# Fitting an antibody to a Pedobacter Arm DNA-binding domain

Arginine and lysine are awkward partners: their charged tips want acids or hydrogen bonds, while their long stems want nonpolar cover. This site on an Arm DNA-binding domain-containing protein from Pedobacter mixes them with acidic and greasy residues across helices, strands and loops. Our binder, an antibody Fv, has to accommodate them all.

Target sequence: MKKHCKLSILFWLWKAKAAKDGKAPIYARLTIDNENVEMSTGRKVLPEFWDNNSKTVKEKGVEGKKTNSHLRDMTVDSERLYTVLQSRYDQIDPGLLKMLYKNPFDQKLKLQWKKKFYPR

Starting Fv: VH: EVQLVESGGGLVRPGRSLRLSCTVSGFIFDLSAMSWVRQAPGKGLEWISFIRSELYGYTKEYAASVKGRFTISRDDSKNIAYLQMNSLKTEDTAVYYCTRGAFGFGASVHNLYFFVWGQGTTVTVSS VL: DIQMTQSPSSLSASVGDRVTITCRTSQDVYSFLAWYQQKPGKAPKLLIFDADDLQTGVPSRFSGSGSGTVFTLTISSLQPEDFAAYYCQQSDDYPLTFGQGTRLEIK

The two are predicted to dock like this:
């Protein structure tokens, strides 16, 4: 019986990278077992509109709703990809998940994948 | 290494059909969305179609300029993407590139960047 | 459709110059923007994605910035191999659209 760790996805606001307009980028942290990686969501928000308890943008206007919809889409897509990878490989690290989701040509992540998870 | 090789281009008369193929070598073709982008002589780039992976039901999108005339498809067992081009017009004359976007994207078009491009195949539609 | 307008359309510059190319979008595309380089007779090559993320293998003299409707590609010290066409592309909404291109030529 193969054992697969749960994927955890956490959105967070990177306040230190705030732009001149005060908007800070929203990042996703992917965790599998005790390892994590982070990736950009491509969305930015003023810190005053970020709800750190729910990890969402406060629902005001079209822009907040679009951002929250995008965060939900990222969650669904990451979970679907993770489910498929679990059917093909014994161990999945979050670096492989990010590589396949975001940047398939990151040579460092690709080399790590080939070393850890050679497909049969 | 990932490689994309387009084939099937040529000279055809208006109203005729042509089928382009894109052969992909790489380890996760069946999780990738595949796209076609064309470039008319002396012109810029135009996205024309993409097809999602089986995970997303092989759903397809087309630019308005080709919708109803072109059909994108894929054969995951062979790592090939296809573009069936029917009712060709002179304005379809272009270099056609197949491209591979980020893996695992879903319901939205976000993160659909073209990370890998083939060298292109030329389609010329003239009398 | 989201219209993408690049400026300038054409640019002459010398090796060592700092070059900036601007892409303006007809609506907010957040950070879903990429930059491509295309040399004569060759396929485009991805330089920047997500507005400011440098693709692996692209020299660090290339950088991207911006969000919303105005984005820039900067080459900090132009090299001989950088003379090419440059295109921006938005990935916020269907259909995917490209800028009209900027041709960077040697002076």

All structures and outcomes here are computed, not measured. Numbering runs sequentially along each chain. Binder residues carry VH or VL, and residues without a prefix belong to the target. Each variant is built on and compared with the template, the best design so far.

## VH D30Y/L31F/V116Y and VL T56S

Keep or toss these substitutions? Toss; predicted binding is far worse.

In the template, VH D30 forms a salt bridge with R88, VH L31 rests against V84 and R88, VH V116 meets F105, and VL T56 grazes D106. The variant cannot be placed reliably on the target. Losing the acid while adding bulky rings may be responsible, but no single substitution can be blamed.

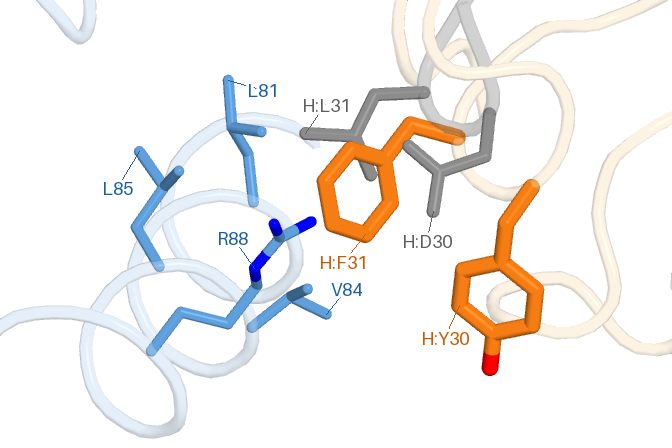
VH L31F and D30Y near target V84 and R88, with old side chains gray, new ones orange and target residues blue. Dashes in these pictures mark polar contacts in a single prediction; only those that persist from model to model count as bonds in the text.

## VH G101S/F115R

If the template acquires this pair, which way does predicted binding move? Downward, most likely.

VH F115 lies across N103, P104 and F105. Arginine hydrogen-bonds to N103 and the K102 backbone but gives up F105, and the backbone bond from VH F103 to L100 disappears. VH S101 only brushes P104, as glycine did. The new polar bonds apparently do not repay these losses.

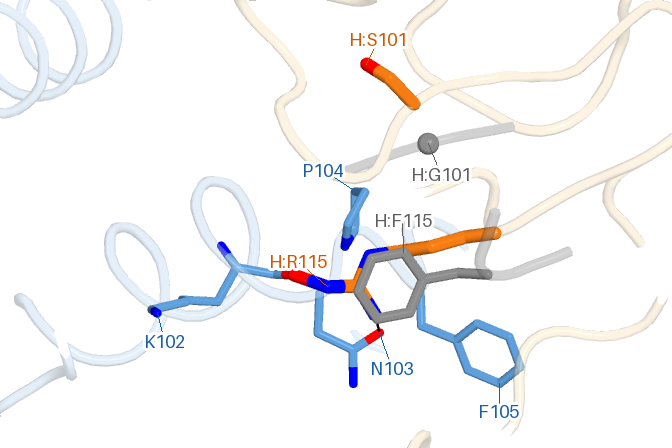
VH F115R and G101S beside target K102, N103, P104 and F105.

## VH F27Y/L31W/F103I and VL T56R

Is the Fv predicted to bind better with these? No, worse.

VH Y27 trades W113 for K110, and VH W31 keeps V84 but leaves R88. VH I103 reaches L81 and P104 without the old backbone bond to L100. VL R56 settles against D106, and VL D53 gains a salt bridge with K102. Meanwhile VH I28 loses L100 and VH D30 loses its bridge to R88, so a loosened CDR-H1 may outweigh the gains.

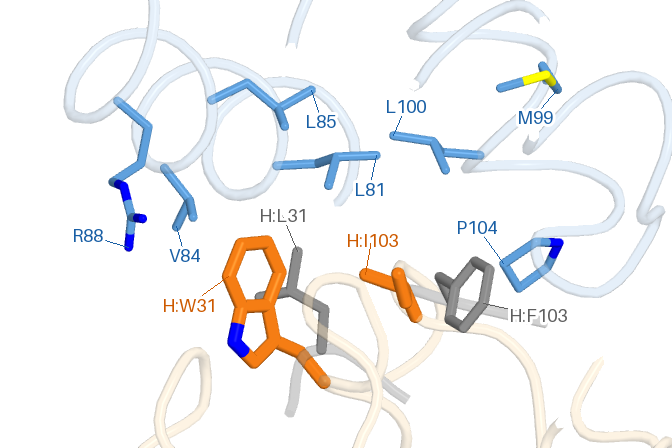
VH F103I and L31W among target L81, V84, R88, L100 and P104.

## VH L55A/F103L/H110R and VL S31K

What should this set do to binding? Probably weaken it greatly.

The template has VH L55 against R80 and V84, and VH H110 hydrogen-bonded to H70. VH F103 and VL S31 bond backbone to backbone with L100 and G42, respectively. No dependable pose emerges for the variant, so contacts cannot tell us which change matters.

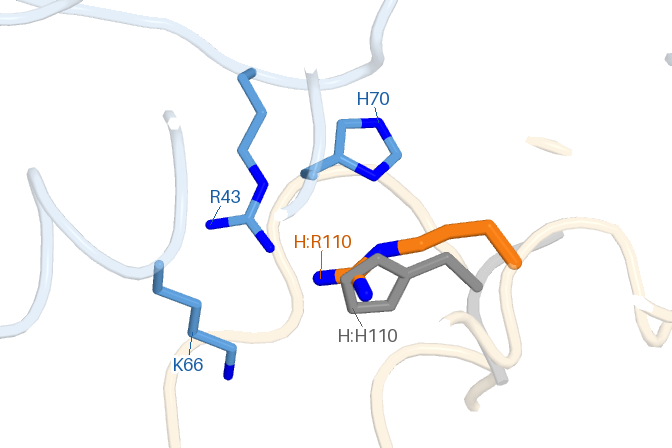
VH H110R near target R43, K66 and H70.

## VH A102L and VL F32E

Are these worth keeping? Either way, predicted binding is about the same, so the template stays.

VL F32 covers T41, G42, R43 and H70, and glutamate exchanges that broad contact for a salt bridge with R43. VH L102 leans on Y101 and K102, which alanine only skimmed, while VH F103 loses its backbone bond to L100. Gains and losses plausibly cancel.

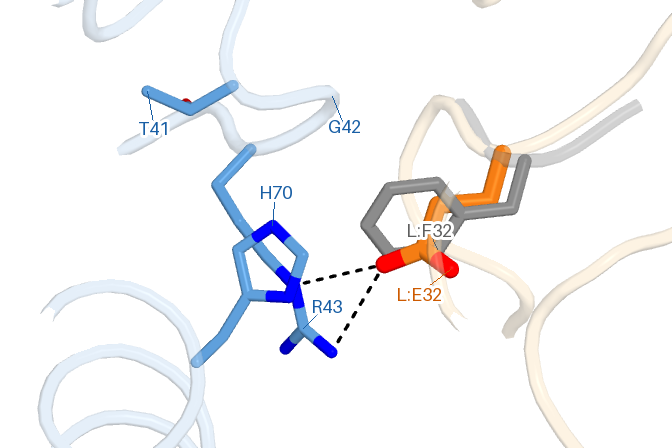
VL F32E beside target T41, G42, R43 and H70.

## VH I28Y/V116T

Suppose the template takes these two: where does modelled binding go? Probably nowhere, and neither is carried forward.

VH Y28 sits against L100, just as isoleucine did. VH T116 has only a faint hold on F105, which valine met more firmly. The interface changes little.

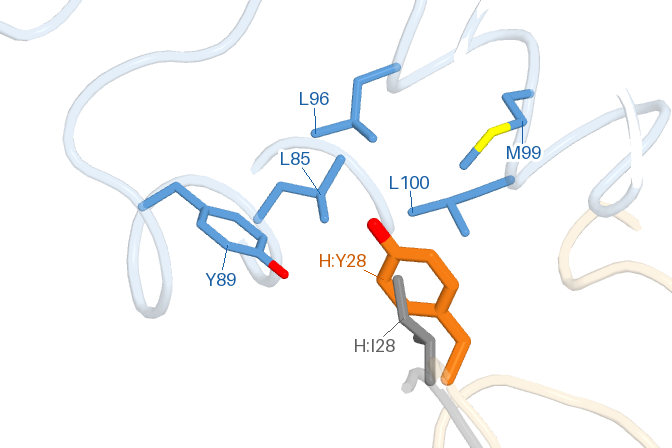
VH I28Y near target Y89, M99 and L100.

## VH I28Y/H110R

Does the Fv bind better with this pair? Yes, better in the prediction, and it becomes the template.

This time VH Y28 leaves L100 to lie against R88 and Y89, hydrogen-bonding to the latter. VH R110 keeps contact with H70 but loses histidine's hydrogen bond and sits near the like-charged R43. VH A102 gains P104, and VH G104 gains a backbone bond with Y101. VH F115 lets go of P104, VL F32 of T41, and VL S31 of its bond to G42.

Both substitutions have appeared before without a gain, so the benefit may depend on the pair and on how CDR-H3 resettles.

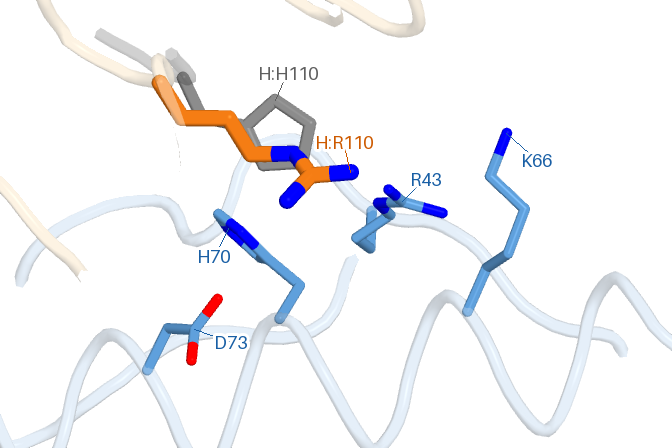
VH H110R among target R43, K66, H70 and D73.

## VH R110K and VL Y30N/S31T/D92A

What would you expect these to do to binding? Probably weaken it.

VL A92 cannot make aspartate's salt bridge with R43. VL N30 still touches R43 but loses tyrosine's hydrogen bonds to it and to E63. VL T31 gains a bond to the G42 backbone, and VH K110 stays on H70. Elsewhere, VH F103 leaves L100 and P104, and VH G104 loses its Y101 bond. Stripping polar partners from R43 is one likely cost.

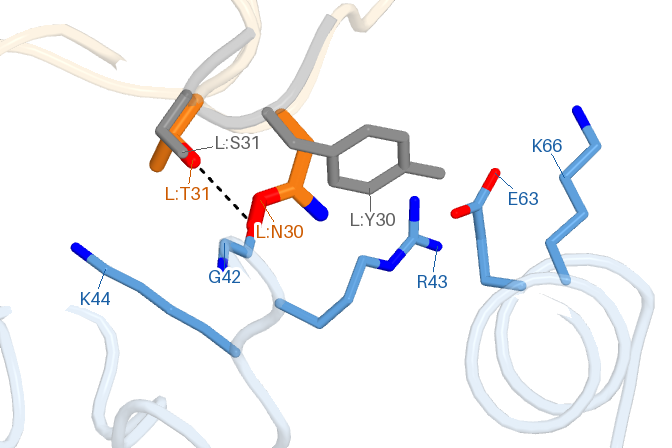
VL Y30N and S31T near target G42, R43, K44 and E63.

## VH Y28T/D30L

Keep or toss? Toss; computed binding drops sharply.

VH Y28 lies along R88 and Y89, while VH D30 pairs with the charge of R88. Threonine is much shorter than tyrosine, and leucine has no charge. The variant finds no convincing pose, perhaps because R88 loses both partners at once.

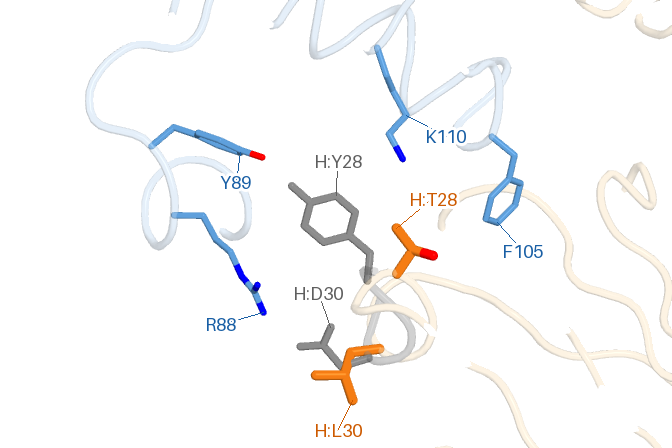
VH Y28T and D30L near target R88 and Y89.

## VH D30E/G101E

With these glutamates in the template, which direction does predicted binding take? Steeply downward.

VH E30 retains the charge but loses the R88 bridge and finds no lasting replacement. VH E101, like glycine, merely grazes P104 and F105. VH F105 picks up D77 and Y101, and VL S31 regains its G42 bond, but VH L31 loses R88, VH A102 loses K102 and VH F103 loses P104. The bridge may need aspartate's exact length, though an acid beside a nonpolar loop could also hurt.

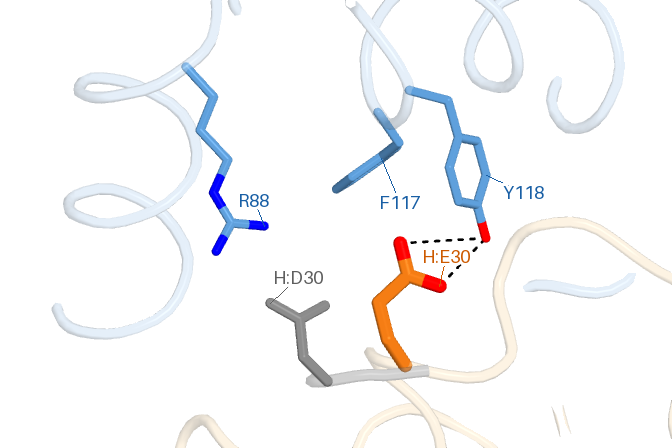
VH D30E near target R88, F117 and Y118.

## VH L55M/R110K/F115L and VL S31I

Do these give better predicted binding? No, far worse.

In the template, VH L55 touches V84, VH R110 touches H70, VH F115 covers N103 and F105, and VL S31 skims G42. The substitutions look mostly conservative, yet the variant's position on the target is uncertain, leaving the drop unexplained.

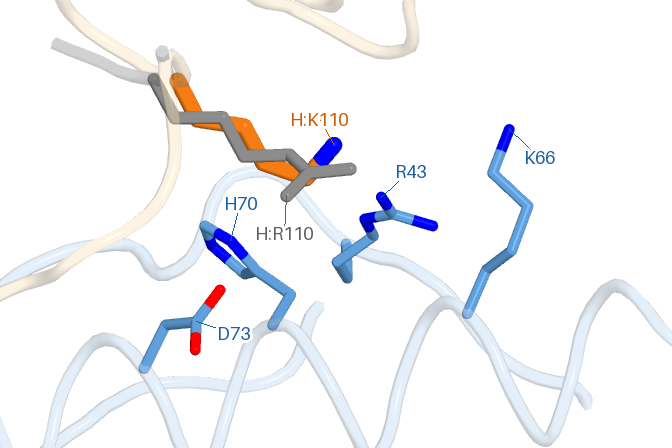
VH R110K, with the variant laid onto the template's pose, near target R43, H70 and D73.

## VH Y28V/L31W/G104F/V116Y

What effect on binding would you predict here? Probably a large loss.

The pose shifts. VH V28 abandons R88 and Y89 and just reaches W113, while VH W31 meets V84, W113 and F117 but not R88. VH F104 contacts L81 and V84 in place of glycine's backbone bond with Y101, and VH Y116 moves from F105 to P104. The bridge from VH D30 to R88 also breaks. The added bulk seems to buy nonpolar contact at the price of well-placed polar bonds.

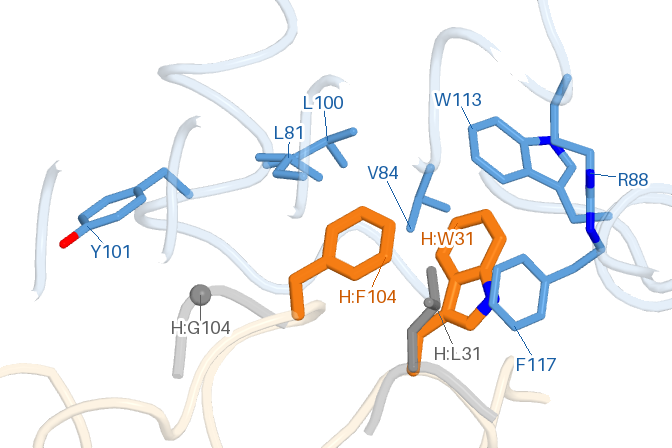
VH L31W and G104F among target L81, V84, R88, Y101 and W113.

## VH Y56L and VL F32W

Should we keep this pair? No; modelled binding worsens greatly.

VH Y56 hydrogen-bonds to D77 and lies against R80, whereas leucine, with no hydroxyl, hardly reaches either. VL W32 keeps G42 and H70 and adds R43. VH F103 swings from L100 and P104 to D77 and Y101, and VH G104 loses its backbone bond. The missing tyrosine is a natural suspect, but tryptophan may also displace CDR-H3.

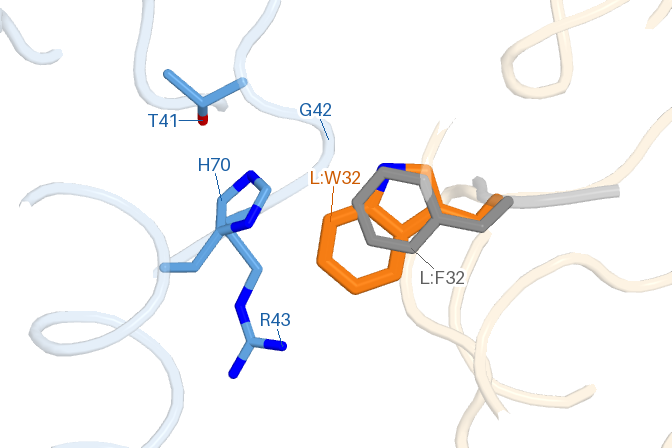
VL F32W beside target T41, G42, R43 and H70.

## VH R100G/G101S/A107L and VL Y30Q

If the template acquires these, which way does predicted binding move? Upward, most likely, and this variant becomes the template.

VH A107 scarcely reached D73 and D77. Leucine nestles against D73 and V76, with its backbone bonding to D77. VL Q30 gives up tyrosine's hydrogen bonds to R43 and E63, but stays against R43 and bonds to the K44 backbone. VL D28 gains a salt bridge with K23, and VL S31 recovers its G42 bond. VH G100 loses arginine's contact with F105, and VH S101 remains peripheral. Fuller coverage of the helix and strand plausibly helps, though no substitution is isolated.

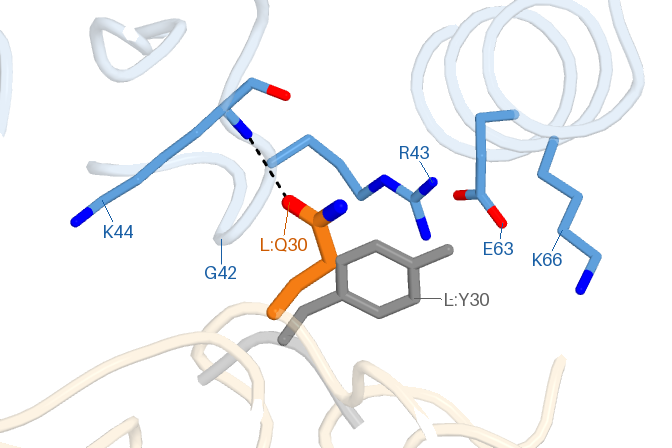
VL Y30Q near target G42, R43, K44 and E63.

## What this target wants

The best design carries VH I28Y/R100G/G101S/A107L/H110R and VL Y30Q. It has a confidently modelled interface and is predicted to bind far better than the starting Fv.

Final Fv: VH: EVQLVESGGGLVRPGRSLRLSCTVSGFYFDLSAMSWVRQAPGKGLEWISFIRSELYGYTKEYAASVKGRFTISRDDSKNIAYLQMNSLKTEDTAVYYCTGSAFGFGLSVRNLYFFVWGQGTTVTVSS VL: DIQMTQSPSSLSASVGDRVTITCRTSQDVQSFLAWYQQKPGKAPKLLIFDADDLQTGVPSRFSGSGSGTVFTLTISSLQPEDFAAYYCQQSDDYPLTFGQGTRLEIK

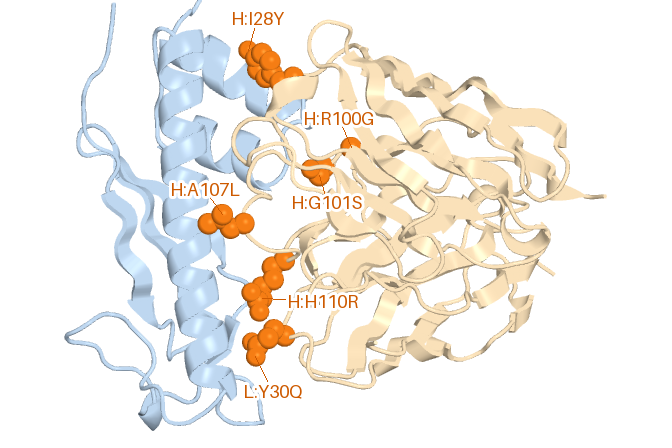
The final complex, with the target pale blue, the binder pale orange and side chains that differ from the start as orange spheres.

The predictions favor acids placed against the target's basic residues: VH D30 at R88, VL D92 at R43, VL D50 at K102 and VL D28 at K23. Every variant that replaces VH D30 fares far worse, even with glutamate, although always alongside other changes.

Along the helices, they favor tyrosine at VH 28 for R88 and Y89 and at VH 56 for D77 and R80, with leucines at VH 31 and 55 for V84 and at VH 107 for V76. Around L100 to F105, they favor phenylalanines at VH 103 and 115 and glycine at VH 104, with backbone bonds to L100 and Y101. Arginine at VH 110 suits H70 when paired with VH Y28, and VL Q30 and S31 supply bonds to the K44 and G42 backbone.

The changes to avoid, on this combined evidence, are large rings at VH 31 or 104, the loss of the ring at VH 56 or 115, and anything that pulls the Fv away from R88.